The target is a DUF2750 domain-containing protein from Providencia.

Target sequence: MNNNLFSPNDKEIKNVHALRPYQQYNYFVGKIADWEQVWSLGDGKNLVTAWNDEKCLFLPLWPAKAFVELCLTGEWANFTPMLFTLKHLMTEILPDMHEANIKVALMMQSDGKKH

Starting minibinder: MRRRSNYRIVRERTEYDDDDGEYTVYNFLTADDGDRTEYYVLYATFDDDDEMLDFGYEGPVDEDEFEAAL

Modelled complex:
Amino acid sequence: MNNNLFSPNDKEIKNVHALRPYQQYNYFVGKIADWEQVWSLGDGKNLVTAWNDEKCLFLPLWPAKAFVELCLTGEWANFTPMLFTLKHLMTEILPDMHEANIKVALMMQSDGKKH
Amino acid sequence: MRRRSNYRIVRERTEYDDDDGEYTVYNFLTADDGDRTEYYVLYATFDDDDEMLDFGYEGPVDEDEFEAAL
């Protein structure tokens, strides 16, 4: 049993950030399938949904803690990375986001880029 | 020890809409927990500037429905 977290190094993170959005999507899906680990923002206990420029709530998702940490600036500086399983994503989170009309953003970078 | 679900991507497929340059990337997943297999699809739609317009899921679907979609 692998108890390790998926932990890409700085070179891999840089390479992933240079990919086109569809390649980033495939990277995300591939890593969460392999590792069964999904990361988002937390406030110490609960997942945090964020606002875009206007009124739309979104849930940001990443495949590794290091991607989240790079986004913990500005208004997000006091959030913490939060880990959950791929099973939880598929059976609870995605259905809940769909029901609530909350968009999902994949592989966001600190400049507010959404996917 | 606790049983775990094994998720696997079994196929990727891209569909292109010639009318507006949008395209959708589908990922077909199986989730096997040792007792049964569940079938899921993840997908994302992109515009002609490669910005993601939508991300979604389907599932669980039954095996016949999953095989027909592959």

Every structure and outcome here comes from prediction, and none has been measured.

## Mutant 1: R4I+L42D+M52Q

The binder's R4 forms a salt bridge with target E36. Its L42, on the third strand, rests against target V29 and M90, while M52, in a loop, meets target L106 and H115.

The mutant ranks far worse than the starting design, which remains the template. I4 loses the salt bridge, D42 keeps only a backbone hydrogen bond to target Y25, and Q52 hydrogen-bonds to the target backbone at V104 and L106. A charge beside greasy side chains is a plausible cost, though the three substitutions cannot be separated.

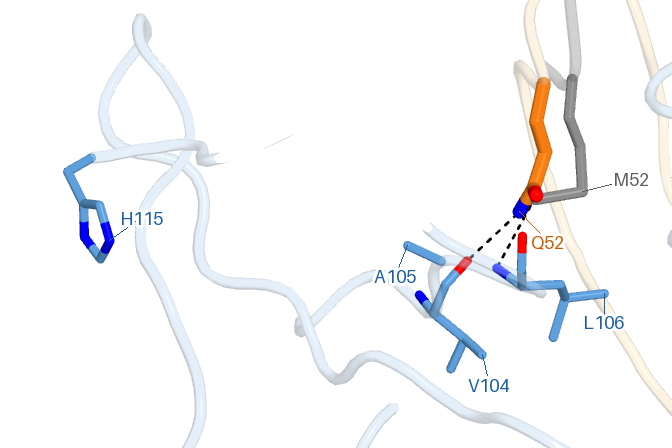
M52Q beside target V104, A105, L106 and H115, with the old side chain gray, the new one orange and the target blue. Here and below, any dashes link polar atoms that lie close in one sampled model; the text counts only contacts that most of the models share.

## Mutant 2: S5D+F55Y

Binder S5 only grazes target E36 and K87. F55, on the fourth strand, nestles among target Y25, L94, V104 and L106.

This pair ranks far lower. D5 gains a salt bridge to target K87, but Y55 leaves Y25, L94 and L106 and hydrogen-bonds to the backbone of target I102. The added hydroxyl may be drawing the ring out of its hydrophobic seat.

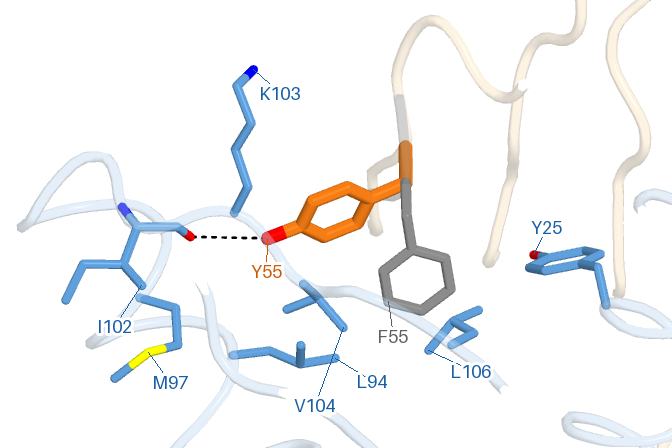
F55Y with target Y25, L94, I102, V104, L106 and their neighbors.

## Mutant 3: Y7D+Y43R

On the binder's first strand, Y7 lies against target L86, K87 and M90. Binder Y43 makes a backbone hydrogen bond to target Y25.

The result ranks worse. The binder shifts, and neither new residue holds a steady contact. A short, charged aspartate is probably a poor replacement for a ring covering leucine and methionine, although Y43R may share the blame.

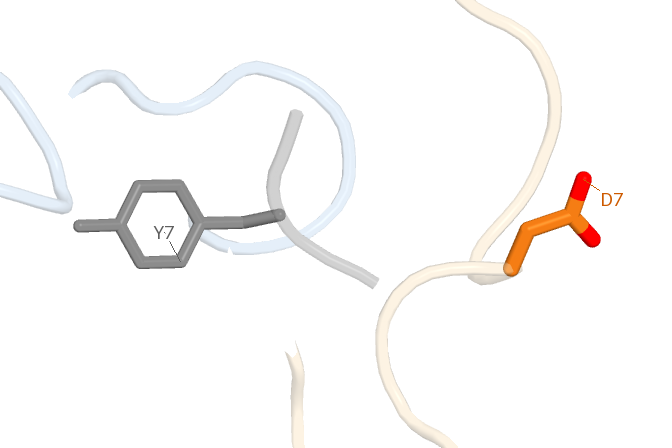
Y7D, with the old binder laid onto the new pose and no target residue close enough to draw.

## Mutant 4: A44G

The methyl group of A44, on the binder's third strand, touches target Y25.

Removing it ranks the design lower. G44 makes a backbone hydrogen bond to that tyrosine but has no side chain to set against it. Glycine also tends to destabilize strands, so both packing and rigidity may suffer.

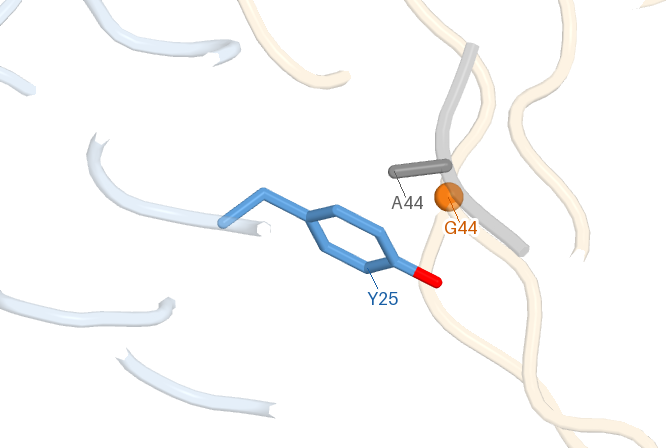
A44G next to target Y25.

## Mutant 5: S5N+Y7W

Binder S5 sits in a loop at the fringe of target E36 and K87, and nearby Y7 covers target L86, K87 and M90.

The mutant ranks better and becomes the template. W7 keeps the tyrosine's partners and also reaches target E36, while N5 stays as peripheral as the serine. The broader ring is the likelier cause, though neither substitution is tested alone.

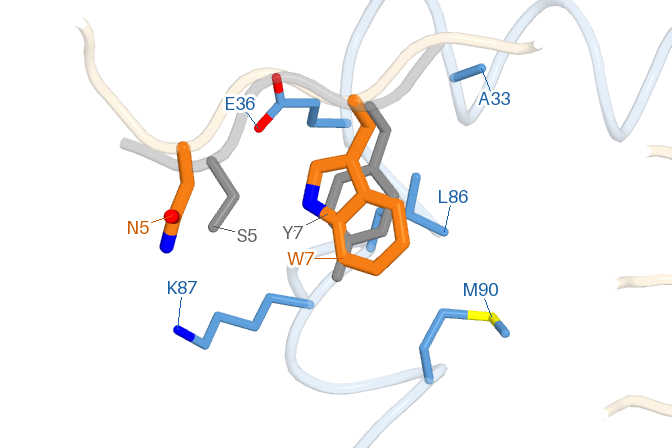
Y7W and S5N with target A33, E36, L86, K87 and M90.

## Mutant 6: N27V+D50W

N27, on the binder's second strand, hydrogen-bonds to target Y25 and touches V29. In a binder loop, D50 pairs with target R20 and leans on Y22.

Together these substitutions rank worse. V27 touches target Y25 and V29 but cannot hydrogen-bond through its side chain, and W50 keeps Y22 while giving up the salt bridge. Either lost polar interaction could explain the drop.

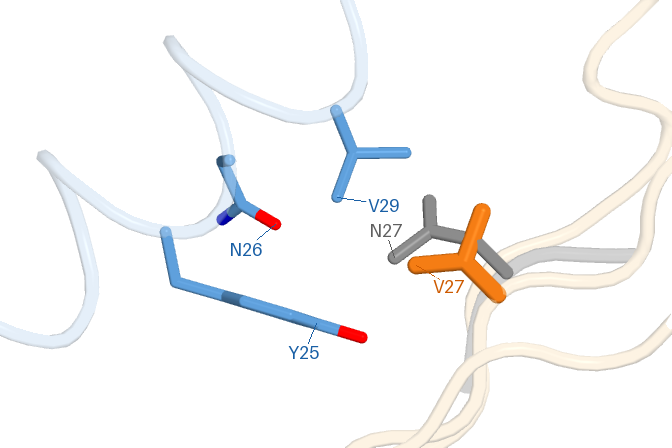
N27V with target Y25, N26 and V29.

## Mutant 7: N27H

Binder N27, with its hydrogen bond to target Y25 and its contact with V29, now changes on its own.

Histidine ranks higher, and the template now carries S5N+Y7W+N27H. H27 retains the hydrogen bond and fits against target Y25, N26 and V29, while binder V25 gains a backbone hydrogen bond to the same tyrosine. A polar ring seems to suit this spot because it adds packing without sacrificing the bond, as valine does.

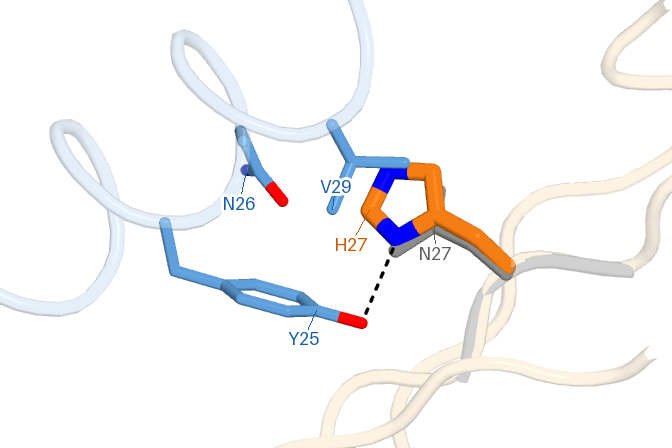
N27H with target Y25, N26 and V29.

## Mutant 8: R4S+A44L

In this template, binder R4 only brushes target N2 and E36. A44 still touches target Y25.

The ranking hardly moves, so the template stays. S4 meets the target's M1, and L44 lies against Y25. Given the glycine result, position 44 appears to benefit from a side chain, with no evident reward for a larger one.

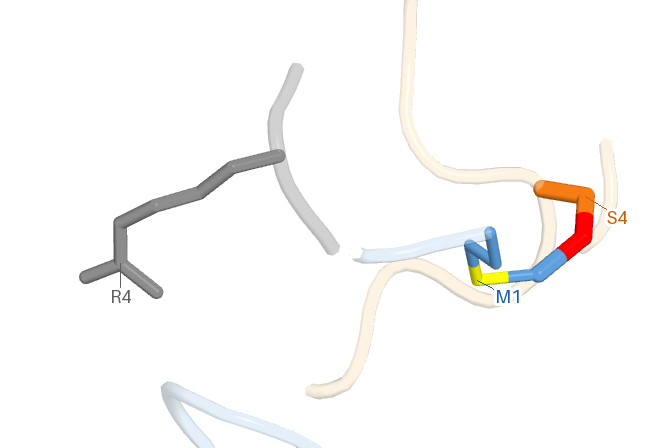
R4S near target M1, with the old binder laid onto the new pose.

## Mutant 9: L42G+M52Q

Binder L42 contacts target V29 and M90 and bonds to Y25 through its backbone. Binder M52 touches target L106.

This mutant ranks far below the template. G42 makes almost no contact, and Q52 again hydrogen-bonds to the backbone of target V104 and L106. Both mutants that remove the leucine fare badly, suggesting that its hydrophobic bulk matters. Both also carry M52Q, however, so the glutamine could be responsible.

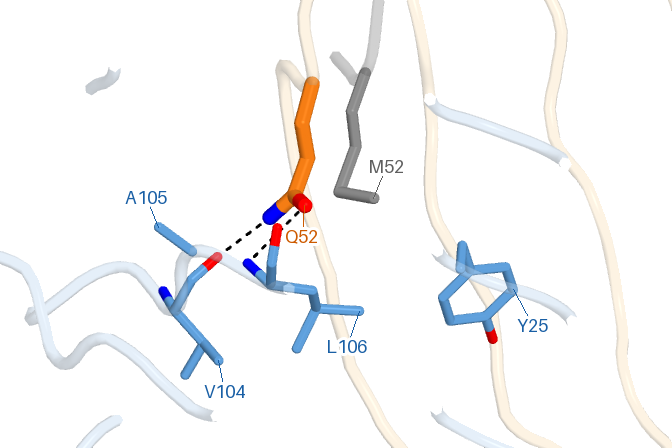
M52Q with target Y25, V104, A105 and L106.

## Mutant 10: M1H+Y57G

The binder's M1 has no lasting contact with the target. Y57, on its fourth strand, lies over target L94 and P95.

The mutant ranks about level with the template and is not kept. H1 stays clear of the target, G57 just skims M90 and L94, and binder F55 picks up target F28. The ring at 57 seems dispensable here, a reminder that a visible contact need not contribute much.

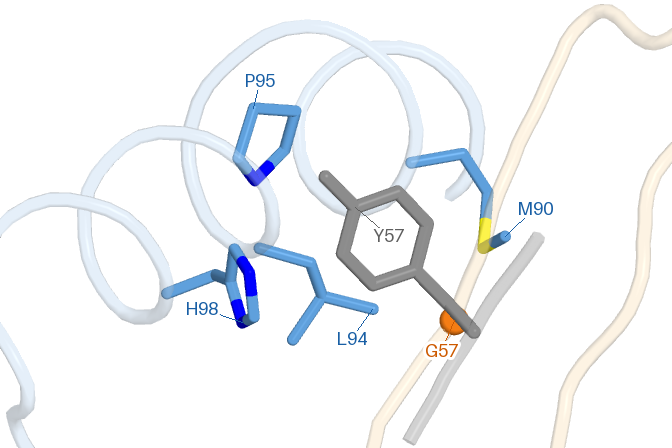
Y57G with target M90, L94, P95 and H98.

## Mutant 11: F55M

This substitution offers a flexible hydrophobic chain in place of the binder ring that sits among target Y25, L94, V104 and L106.

It ranks worse. M55 holds target V104 and L106 but loses Y25 and L94, and the hydrogen bonds from binder V25 and H27 to Y25 disappear too. Hydrophobicity alone seems insufficient: the phenyl ring may help hold the target tyrosine where other binder residues can reach it.

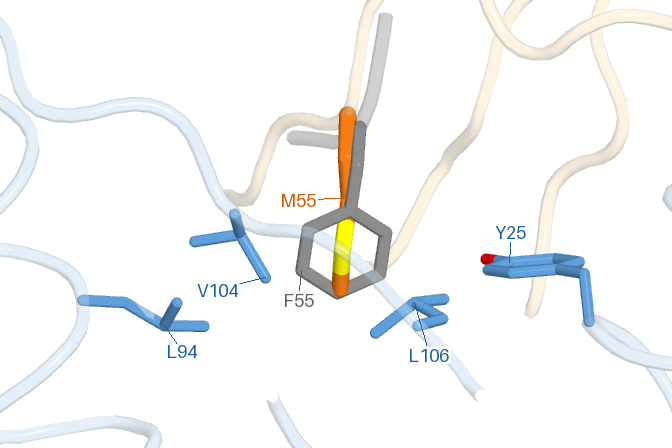
F55M with target Y25, L94, V104 and L106.

## Mutant 12: I9T+V25T+Y57F

I9, on the binder's first strand, meets target V29 and A33. Binder V25, on the second, sits against target Y25, and Y57 covers target L94 and P95.

The combination ranks much lower. T9 keeps only a faint contact with target A33, and T25 still touches Y25 but without the backbone hydrogen bond. F57 retains its partners and adds target H98. Since position 57 tolerates even glycine, the likelier culprits are the threonines, which bring hydroxyls to hydrophobic contacts.

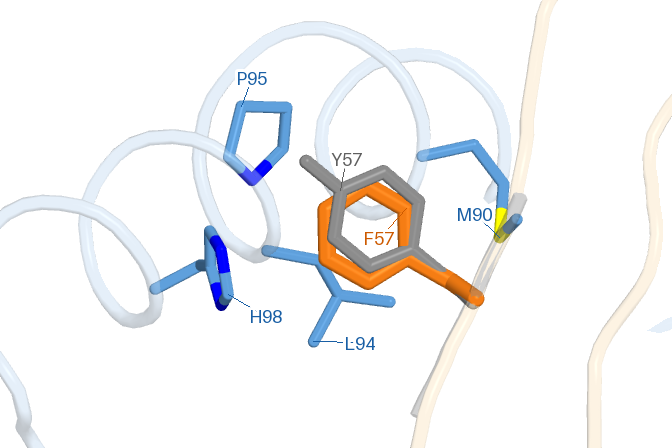
Y57F with target M90, L94, P95 and H98.

## Mutant 13: Y40W

Y40, on the binder's third strand, rests on target M90 and T91.

Tryptophan leaves the ranking essentially unchanged and is not adopted. It touches the same residues, so the larger ring apparently finds nothing more to cover.

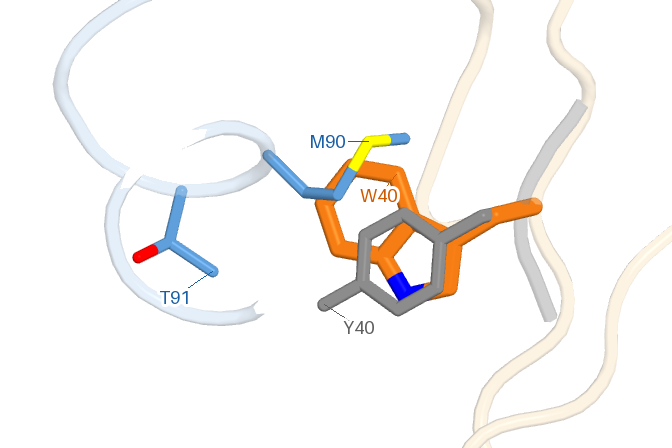
Y40W with target M90 and T91.

## Mutant 14: R4K+Y40A+F55H

Binder R4 is at the edge of target N2 and E36, Y40 covers target M90 and T91, and F55 joins target Y25, L94, V104 and L106.

Here the design ranks far worse. K4 has no stable contact, A40 scarcely reaches target M90, and H55 retains only V104, hydrogen-bonding to its backbone. As with methionine at 55, binder V25 and H27 lose their bonds to target Y25. A polar ring probably suits this hydrophobic site poorly, though Y40A may add to the loss.

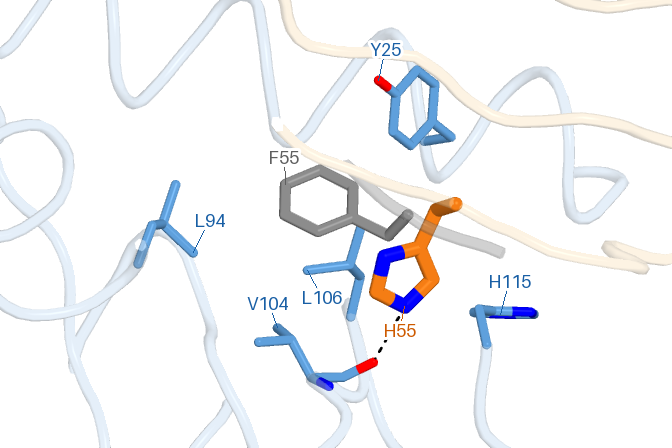
F55H with target Y25, L94, V104, L106 and H115.

## Mutant 15: Y23F

Y23, on the binder's second strand, leans against target Y22.

The mutant ranks about the same, and the template is unchanged. F23 makes the same contact, and binder D50 now touches target P21. The hydroxyl appears to matter little.

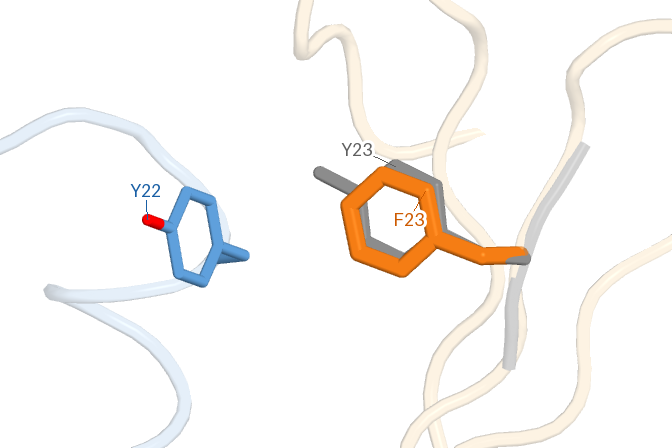
Y23F beside target Y22.

## Mutant 16: M1N+Y23F+L70Q

The substitution facing target Y22 returns, joined by changes to the binder's terminal M1 and L70, neither of which steadily touches the target.

This one ranks higher and becomes the template. F23 behaves as before, and N1 and Q70 make no lasting contact. Because Y23F alone is neutral, the polar ends may be helping, but the contacts do not explain the gain.

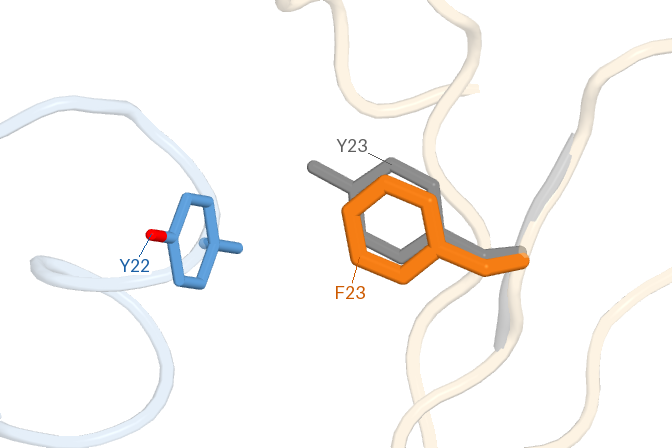
Y23F, as part of the triple mutant, beside target Y22.

## What this target wants

The best design carries M1N+S5N+Y7W+Y23F+N27H+L70Q and ranks far better than the start, with a confidently predicted interface.

Final minibinder: NRRRNNWRIVRERTEYDDDDGEFTVYHFLTADDGDRTEYYVLYATFDDDDEMLDFGYEGPVDEDEFEAAQ

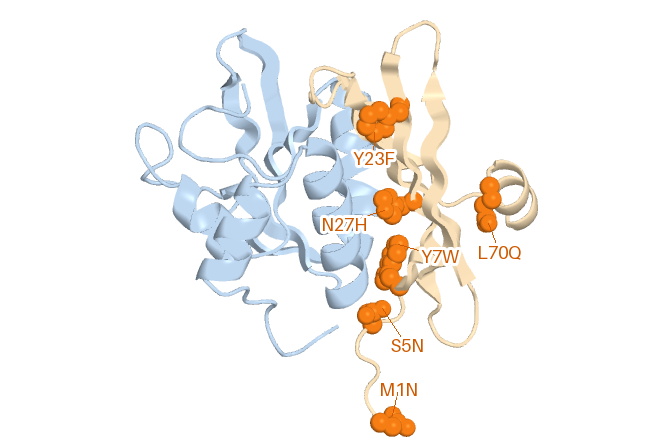
The final complex, with the target pale blue, the binder pale orange and the side chains that differ from the start as orange spheres.

The predictions favor a largely hydrophobic sheet built around target Y25. Binder V25, L42 and Y43 hydrogen-bond to it through their backbones, while A44, F46 and F55 surround it with side chains. The clearest preferences, each backed by a single substitution, are histidine at 27 for both bonding and packing, phenylalanine at 55, and a side chain at 44.

With less certainty, they favor a large aromatic at binder position 7 over target L86, K87 and M90, and aliphatic residues at 9 and 42 against target V29. Binder D50 is worth keeping opposite target R20. Either aromatic tried works at 23 and at 40, and position 57 looks forgiving.

The things to avoid are glycine at 42 or 44, and polar or charged replacements at 7, 9, 25, 42, 52 and 55, though these polar changes all come in combinations. In these models, a new hydrogen bond or salt bridge does not make up for lost hydrophobic packing at the center of the interface.